# Side-chain edits in a minibinder against a bacterial DUF2000 protein

The target is a bacterial DUF2000 domain-containing protein.

Target sequence: MDHIKPEMNIKKCVLIIDHTQPTGIIANTASVLSITLGKCTENIIGHDVYDRQGEKHPGITQIPIPILGATADKIKEIRKNILSLPIEDMVVVDFSDIAQQSKTYDHYESTMLMADENHIRYIGIALYGDKKIINKATGNLSLIR

Starting binder sequence: MMSLEELFDQLQYYKDNGASKEELINIGKQYLDELKAELDDGDDEDEYHSAMQDIAYYLNQYLGIDADAIYDVLRR

All structures and binding outcomes described here are computed predictions, not measurements.

## 1. Q53M/Y71V

The first design makes the edits Q53M/Y71V. Binder Q53, on helix 3, hydrogen-bonds to target K12 and the backbone of T138 and L141, and rests against L68. Binder Y71, on helix 4, lies against target S142 and R145 and hydrogen-bonds to the L143 backbone.

The predicted hold on the target is far looser, and the starting design stays. No reliable pose emerges. Neither new side chain can reproduce the old hydrogen bonds, which may explain the loss.

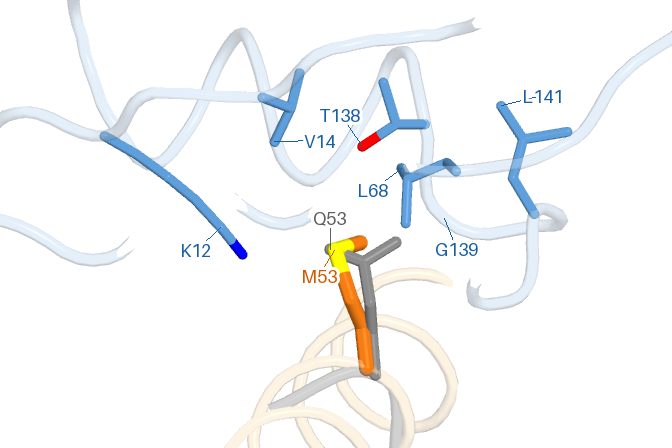
Q53M beside target K12, L68, T138 and L141, with the old side chain gray, the new one orange and target residues blue. In every panel, a dashed line is a polar contact in that particular model; the text follows the consensus of the predictions, so the two can differ.

## 2. H49P/S50A

H49P/S50A alters neighbours on binder helix 3: H49 touches target N140, and S50 touches target N135.

The pair is predicted to enhance affinity, and this becomes the best design so far. P49 and A50 keep the same partners, while binder D46 loses its salt bridge to target K136. Compact, nonpolar side chains may sit more easily here, but the contacts do not explain the gain.

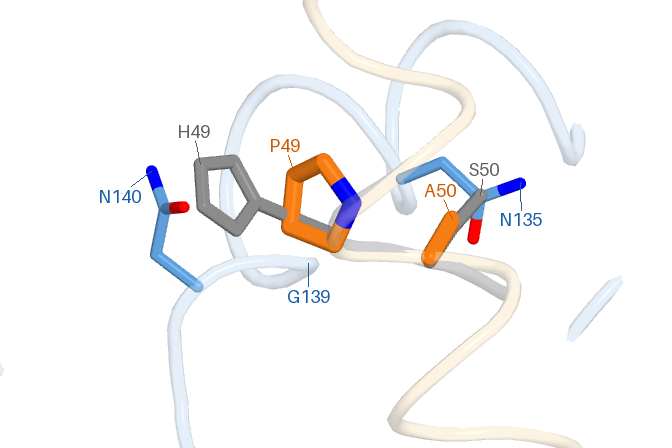
H49P/S50A with target N135, G139 and N140.

## 3. P49I/Y71W/R75T

With P49 and A50 carried forward, this design adds P49I/Y71W/R75T. Binder P49 touches target N140, and Y71 lies along target S142, L143 and R145, bonding to the L143 backbone. Binder R75 hydrogen-bonds to target S142, close to the like-charged R145.

Given these edits, much weaker binding is expected, and design 2 stays. The binder cannot be placed with confidence. Tryptophan lacks the tyrosine hydroxyl and threonine lacks arginine's reach, so two hydrogen bonds are plausibly at risk.

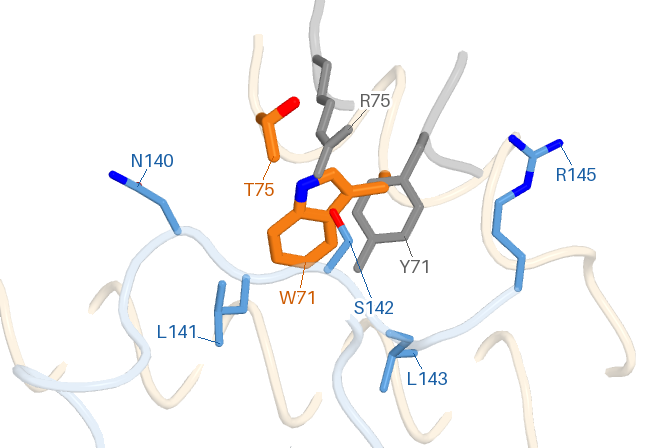
Y71W/R75T with target N140, S142, L143 and R145.

## 4. D46E/A50D

D46E/A50D changes two binder positions facing a target helix, where D46 rests against K136 and A50 against N135.

In the predictions, the pair appears to compromise binding severely and is dropped. There is no dependable pose. Although target lysines lie nearby, aspartate may be costly to bury where alanine fits; the longer E46 could also contribute.

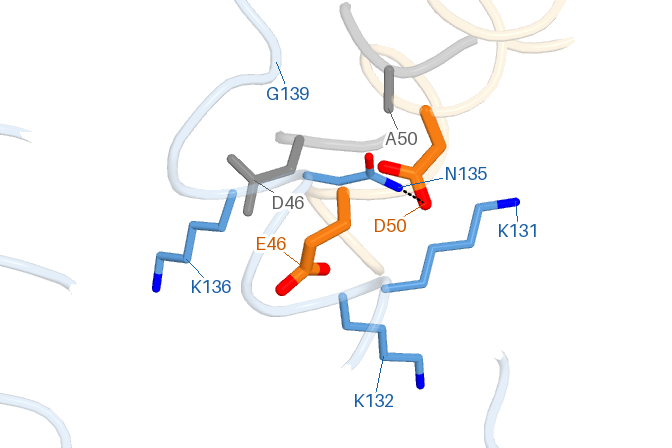
D46E/A50D with target K131, K132, N135 and K136.

## 5. Y57L/Y71T

Y57L/Y71T replaces two binder tyrosines. Y57 covers target P64, I65, P66 and L143 and hydrogen-bonds to the I65 backbone. Y71 lies along target S142, L143 and R145, bonded to the L143 backbone.

Modelling suggests far poorer binding, so design 2 remains. The complex has no convincing arrangement. Both replacements are shorter, and probably supply neither the broad ring surface nor the reach to the target backbone.

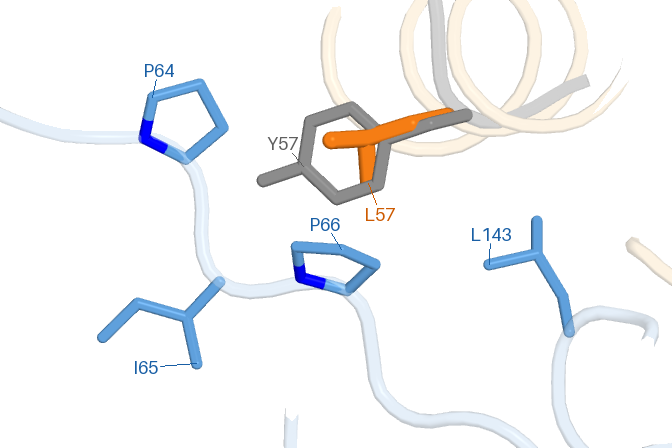
Y57L with target P64, I65, P66 and L143.

## 6. L4E/Y62K/A67V

In L4E/Y62K/A67V, binder L4 on helix 1 has no persistent target contact, Y62 only grazes target P64, and A67 on helix 4 touches target R145.

With these edits present, the hold is predicted to tighten, making this the best design so far. V67 now meets target L143, while binder Y71 stops packing against L143 and R145 but keeps its hydrogen bond. E4 and K62 make no lasting target contact. Valine against leucine is a plausible hydrophobic gain, though the two new charges could also matter.

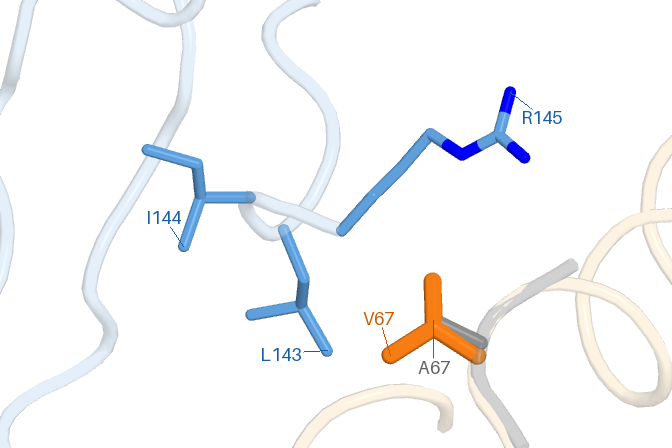
A67V with target L143, I144 and R145.

## 7. Q53S/D54E

Building on design 6, Q53S/D54E edits the binder residues that meet target K12. Q53 hydrogen-bonds to it and to the T138 and L141 backbone, while D54 forms a salt bridge with it.

The computed hold is much looser, and design 6 stays. S53 merely brushes K12, although E54 bridges both K12 and target K131. Binder P49 shifts from target N140 to G139, and binder Y57 leaves target L143. Serine seems too short for glutamine's hydrogen bonds, and the extra salt bridge does not compensate.

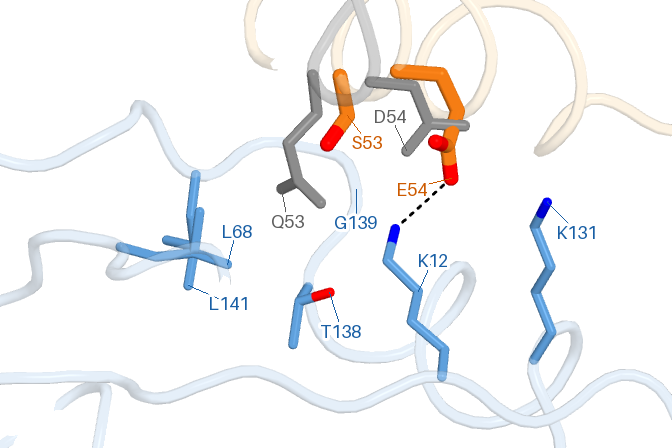
Q53S/D54E with target K12, K131, T138 and L141.

## 8. E5H/Q53Y/Y71Q

E5H/Q53Y/Y71Q involves binder E5, which has no regular target contact; Q53, which bonds to target K12, T138 and L141; and Y71, which touches target S142 and bonds to the L143 backbone.

This variant is classed as strongly affinity-reducing in the predictions and is discarded. No trustworthy pose results. Tyrosine probably cannot fit the amide's bonding geometry at 53, while glutamine at 71 lacks the ring's length and surface.

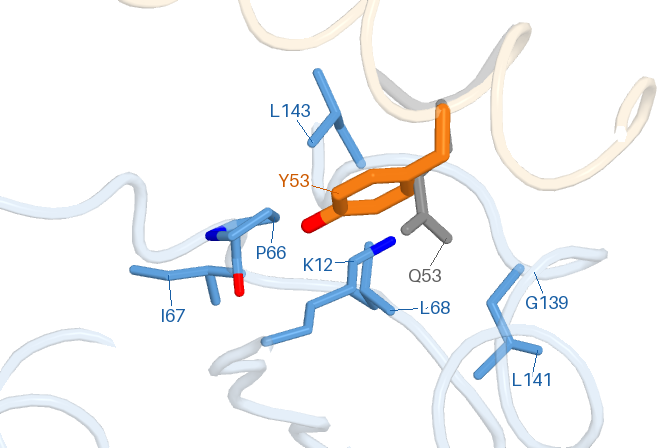
Q53Y, laid onto the earlier design's pose, with target K12, P66, L68 and L141.

## 9. Q53L/D68Q

Q53L/D68Q replaces binder Q53, with its three hydrogen-bond partners, and binder D68, which forms a salt bridge with target R145.

Greatly diminished binding is expected, leaving design 6 in place. The binder adopts a different pose, with L53 against target N81, L85, K136 and A137, and Q68 against target K80. Removing two polar anchors may leave too little to specify the original position.

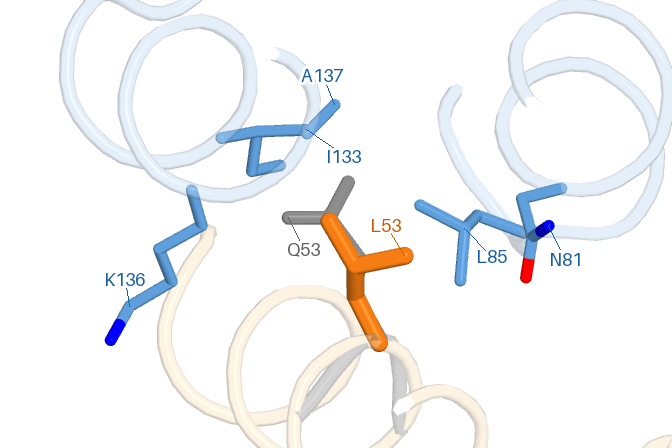
Q53L, with the old binder laid onto the new pose, near target N81, L85, K136 and A137.

## 10. D44Y/Y71K

D44Y/Y71K pairs binder D44, a loop residue without stable target contact, with Y71, which meets target S142 and the L143 backbone.

As modelled, the edits appear to impair binding greatly and are not kept. K71 still bonds to the L143 backbone, but loses S142 and brings positive charge near target R145. Binder D46 trades packing for a salt bridge with target K136. Since Y44 also makes no steady contact, ring loss and repulsion at 71 are the likelier causes.

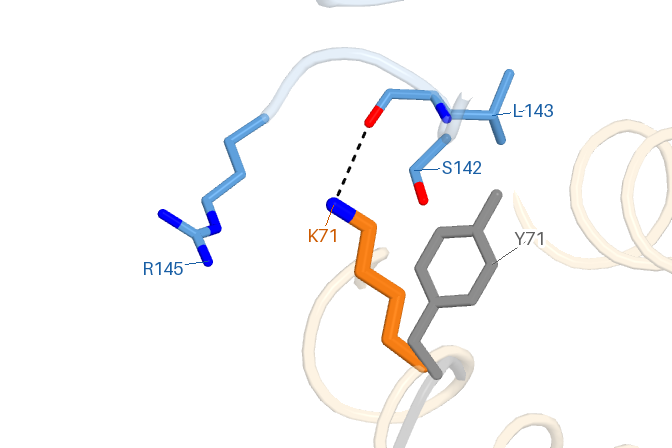
Y71K with target S142, L143 and R145.

## 11. D44E/A56M/Y71M

In D44E/A56M/Y71M, binder D44 has no lasting partner, A56 sits against target L143, and Y71 meets target S142 and the L143 backbone.

The calculation suggests much poorer binding, and design 6 stands. E44 and M71 have no steady contacts, and M56 only skims L143. Binder N60 and V67 lose L143, and D46 stops packing against target K136, although binder E4 and D54 gain salt bridges to target K131. Methionine may crowd position 56 while failing to anchor position 71.

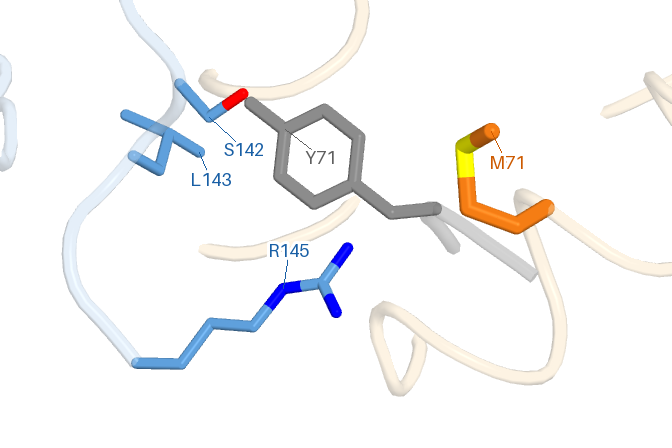
Y71M with target S142, L143 and R145.

## 12. Y57M/K62V/Y71F

Y57M/K62V/Y71F changes binder Y57, which covers target P64 to P66 and L143; K62, which has no steady partner; and Y71, beside target S142. The tyrosines bond to the target backbone at I65 and L143, respectively.

With these edits, the hold is expected to loosen sharply, so they are set aside. M57 retains P64 to P66 but loses L143, as does binder N60. F71 touches S142 and L143, and V62 remains unengaged. Both backbone hydrogen bonds disappear, suggesting that nonpolar packing alone is insufficient.

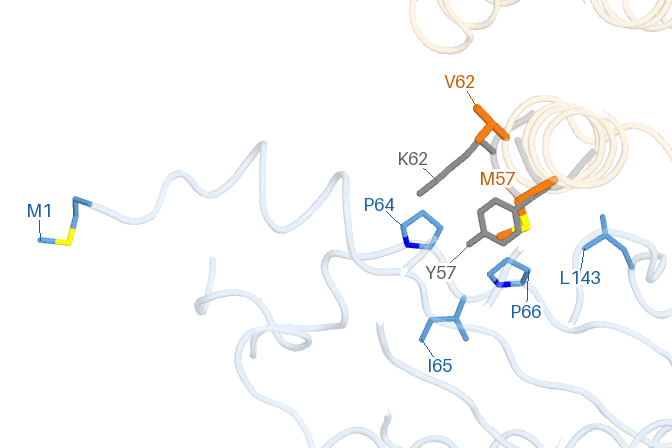
Y57M/K62V with target P64, I65, P66 and L143.

## 13. E5K/P49S/A56L

For E5K/P49S/A56L, binder E5 has no consistent target contact, P49 touches target N140, and A56 touches target L143.

The modelled hold is far looser, and design 6 is retained. K5 stays unengaged, and S49 only grazes target G139 and N140. L56 contacts L143, but binder N60 and V67 lose it, and binder Y71 moves from target S142 to R145. Binder E4 and D54 gain bridges to target K131. Extra bulk at 56 may displace its neighbours, alongside thinner packing at 49.

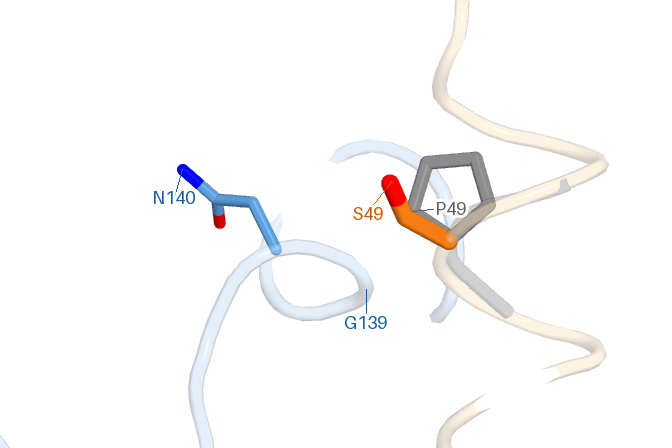
P49S with target G139 and N140.

## 14. Y57P/N60Q

Y57P/N60Q edits two helix 3 residues of the binder that touch target L143. Y57 also covers target P64 to P66 and bonds to the I65 backbone.

The predicted effect is strongly affinity-reducing, and the pair is rejected. No pose is well supported. Proline removes the ring and hydroxyl and probably disrupts the helix, unlike at 49, nearer the helix's start. The contribution of Q60 is unresolved.

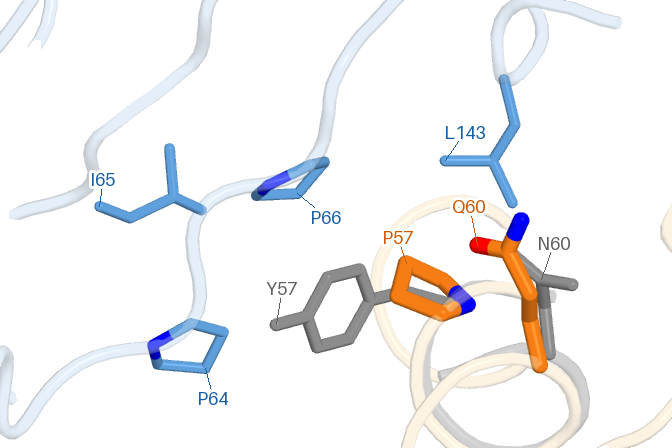
Y57P/N60Q with target P64, I65, P66 and L143.

## 15. D44G/A56D

D44G/A56D changes binder D44, a loop position with no steady target partner, and A56, which rests on target L143.

Given this pair, binding is expected to fall greatly, so design 6 stays. G44 remains unengaged. D56 touches L143 and bridges to target R145, but binder D68 loses its own bridge there. Binder N60 and V67 leave L143, V67 turning to R145, and binder E4 bridges to target K131. All three larger residues tried at 56 accompany the same losses at L143, suggesting limited room.

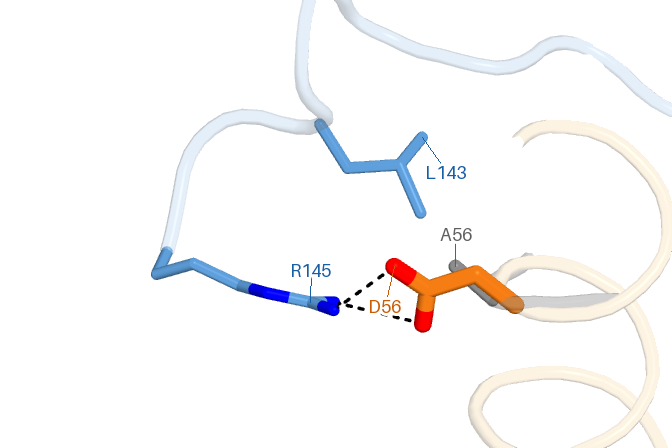
A56D with target L143 and R145.

## 16. Q53I/N60T/K62I

In Q53I/N60T/K62I, binder Q53 bonds to target K12, T138 and L141 beside L68, N60 touches target L143, and K62 has no persistent partner.

The edits appear, by prediction, to weaken binding severely and are not adopted. I53 contacts target L68 and G139 without hydrogen bonds, while T60 and I62 make no steady contact. Binder P49 slides from target N140 to G139, and binder E4 bridges to target K131. Isoleucine probably leaves the target's polar groups unsatisfied.

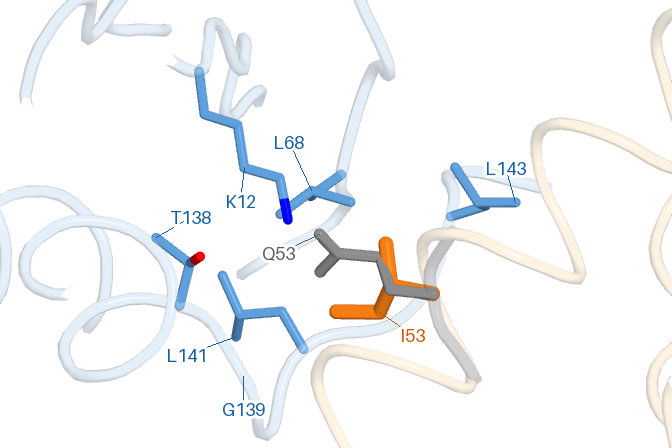
Q53I with target K12, L68, T138, G139 and L141.

## 17. Q53L/K62V/Y71F

Q53L/K62V/Y71F replaces binder Q53, bonded to target K12, T138 and L141; the unengaged K62; and Y71, bonded to the target L143 backbone.

Modelling points to far poorer binding, and design 6 stays. L53 meets target L68 and S142, F71 meets target S142 and L143, and V62 has no steady partner. Binder R75 gains a bond to the target L141 backbone, but P49 shifts from target N140 to G139 and Y57 loses L143. Packing again seems unable to replace the hydrogen bonds at 53 and 71.

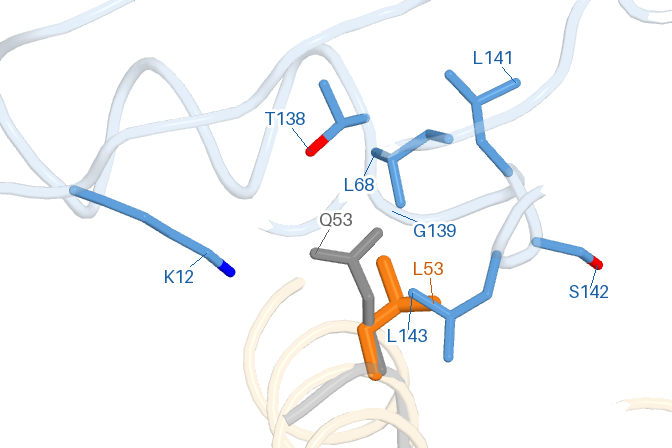
Q53L with target K12, L68, L141 and S142.

## The best design and what the target favors

Design 6 is the best overall, carrying L4E/H49P/S50A/Y62K/A67V. It is predicted to bind far better than the start, with a confidently modelled interface.

Final binder sequence: MMSEEELFDQLQYYKDNGASKEELINIGKQYLDELKAELDDGDDEDEYPAAMQDIAYYLNQKLGIDVDAIYDVLRR

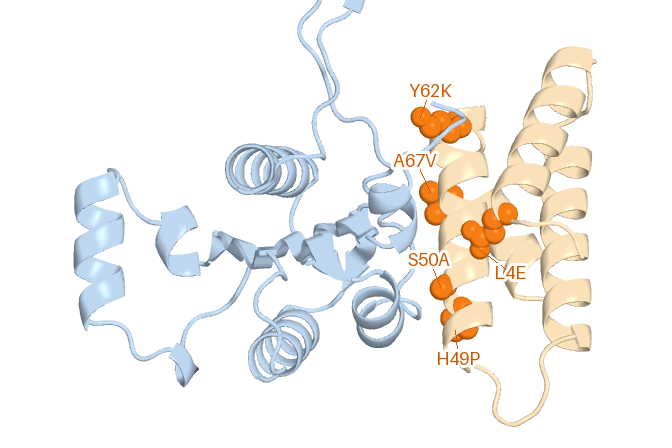
The final complex, with the target pale blue, the binder pale orange and side chains that differ from the start as orange spheres.

Because the edits came in groups, each position's role is inferred. The predictions favor a binder whose helices 3 and 4 combine packing with hydrogen bonds to the target backbone. Binder Q53 supplies an amide for target K12, T138 and L141. Binder Y57 covers target P64 to P66 and bonds to I65, while binder Y71 rests on target S142 and bonds to L143. Every design replacing any of these three is predicted to fare far worse.

Around them, the predictions favor a small A56, with N60 and a hydrophobic V67, against target L143, and compact P49 and A50 against target N140 and N135. The best design also keeps binder D54 and D68 paired with target K12 and R145, D46 against target K136, and R75 bonded to target S142.

The predictions argue against purely nonpolar replacements at binder positions 53, 57 and 71, bulk at 56, an acid at 50, and positive charge at 71 beside target R145. Extra salt bridges to target K131 do not appear to make up for disturbing this central arrangement.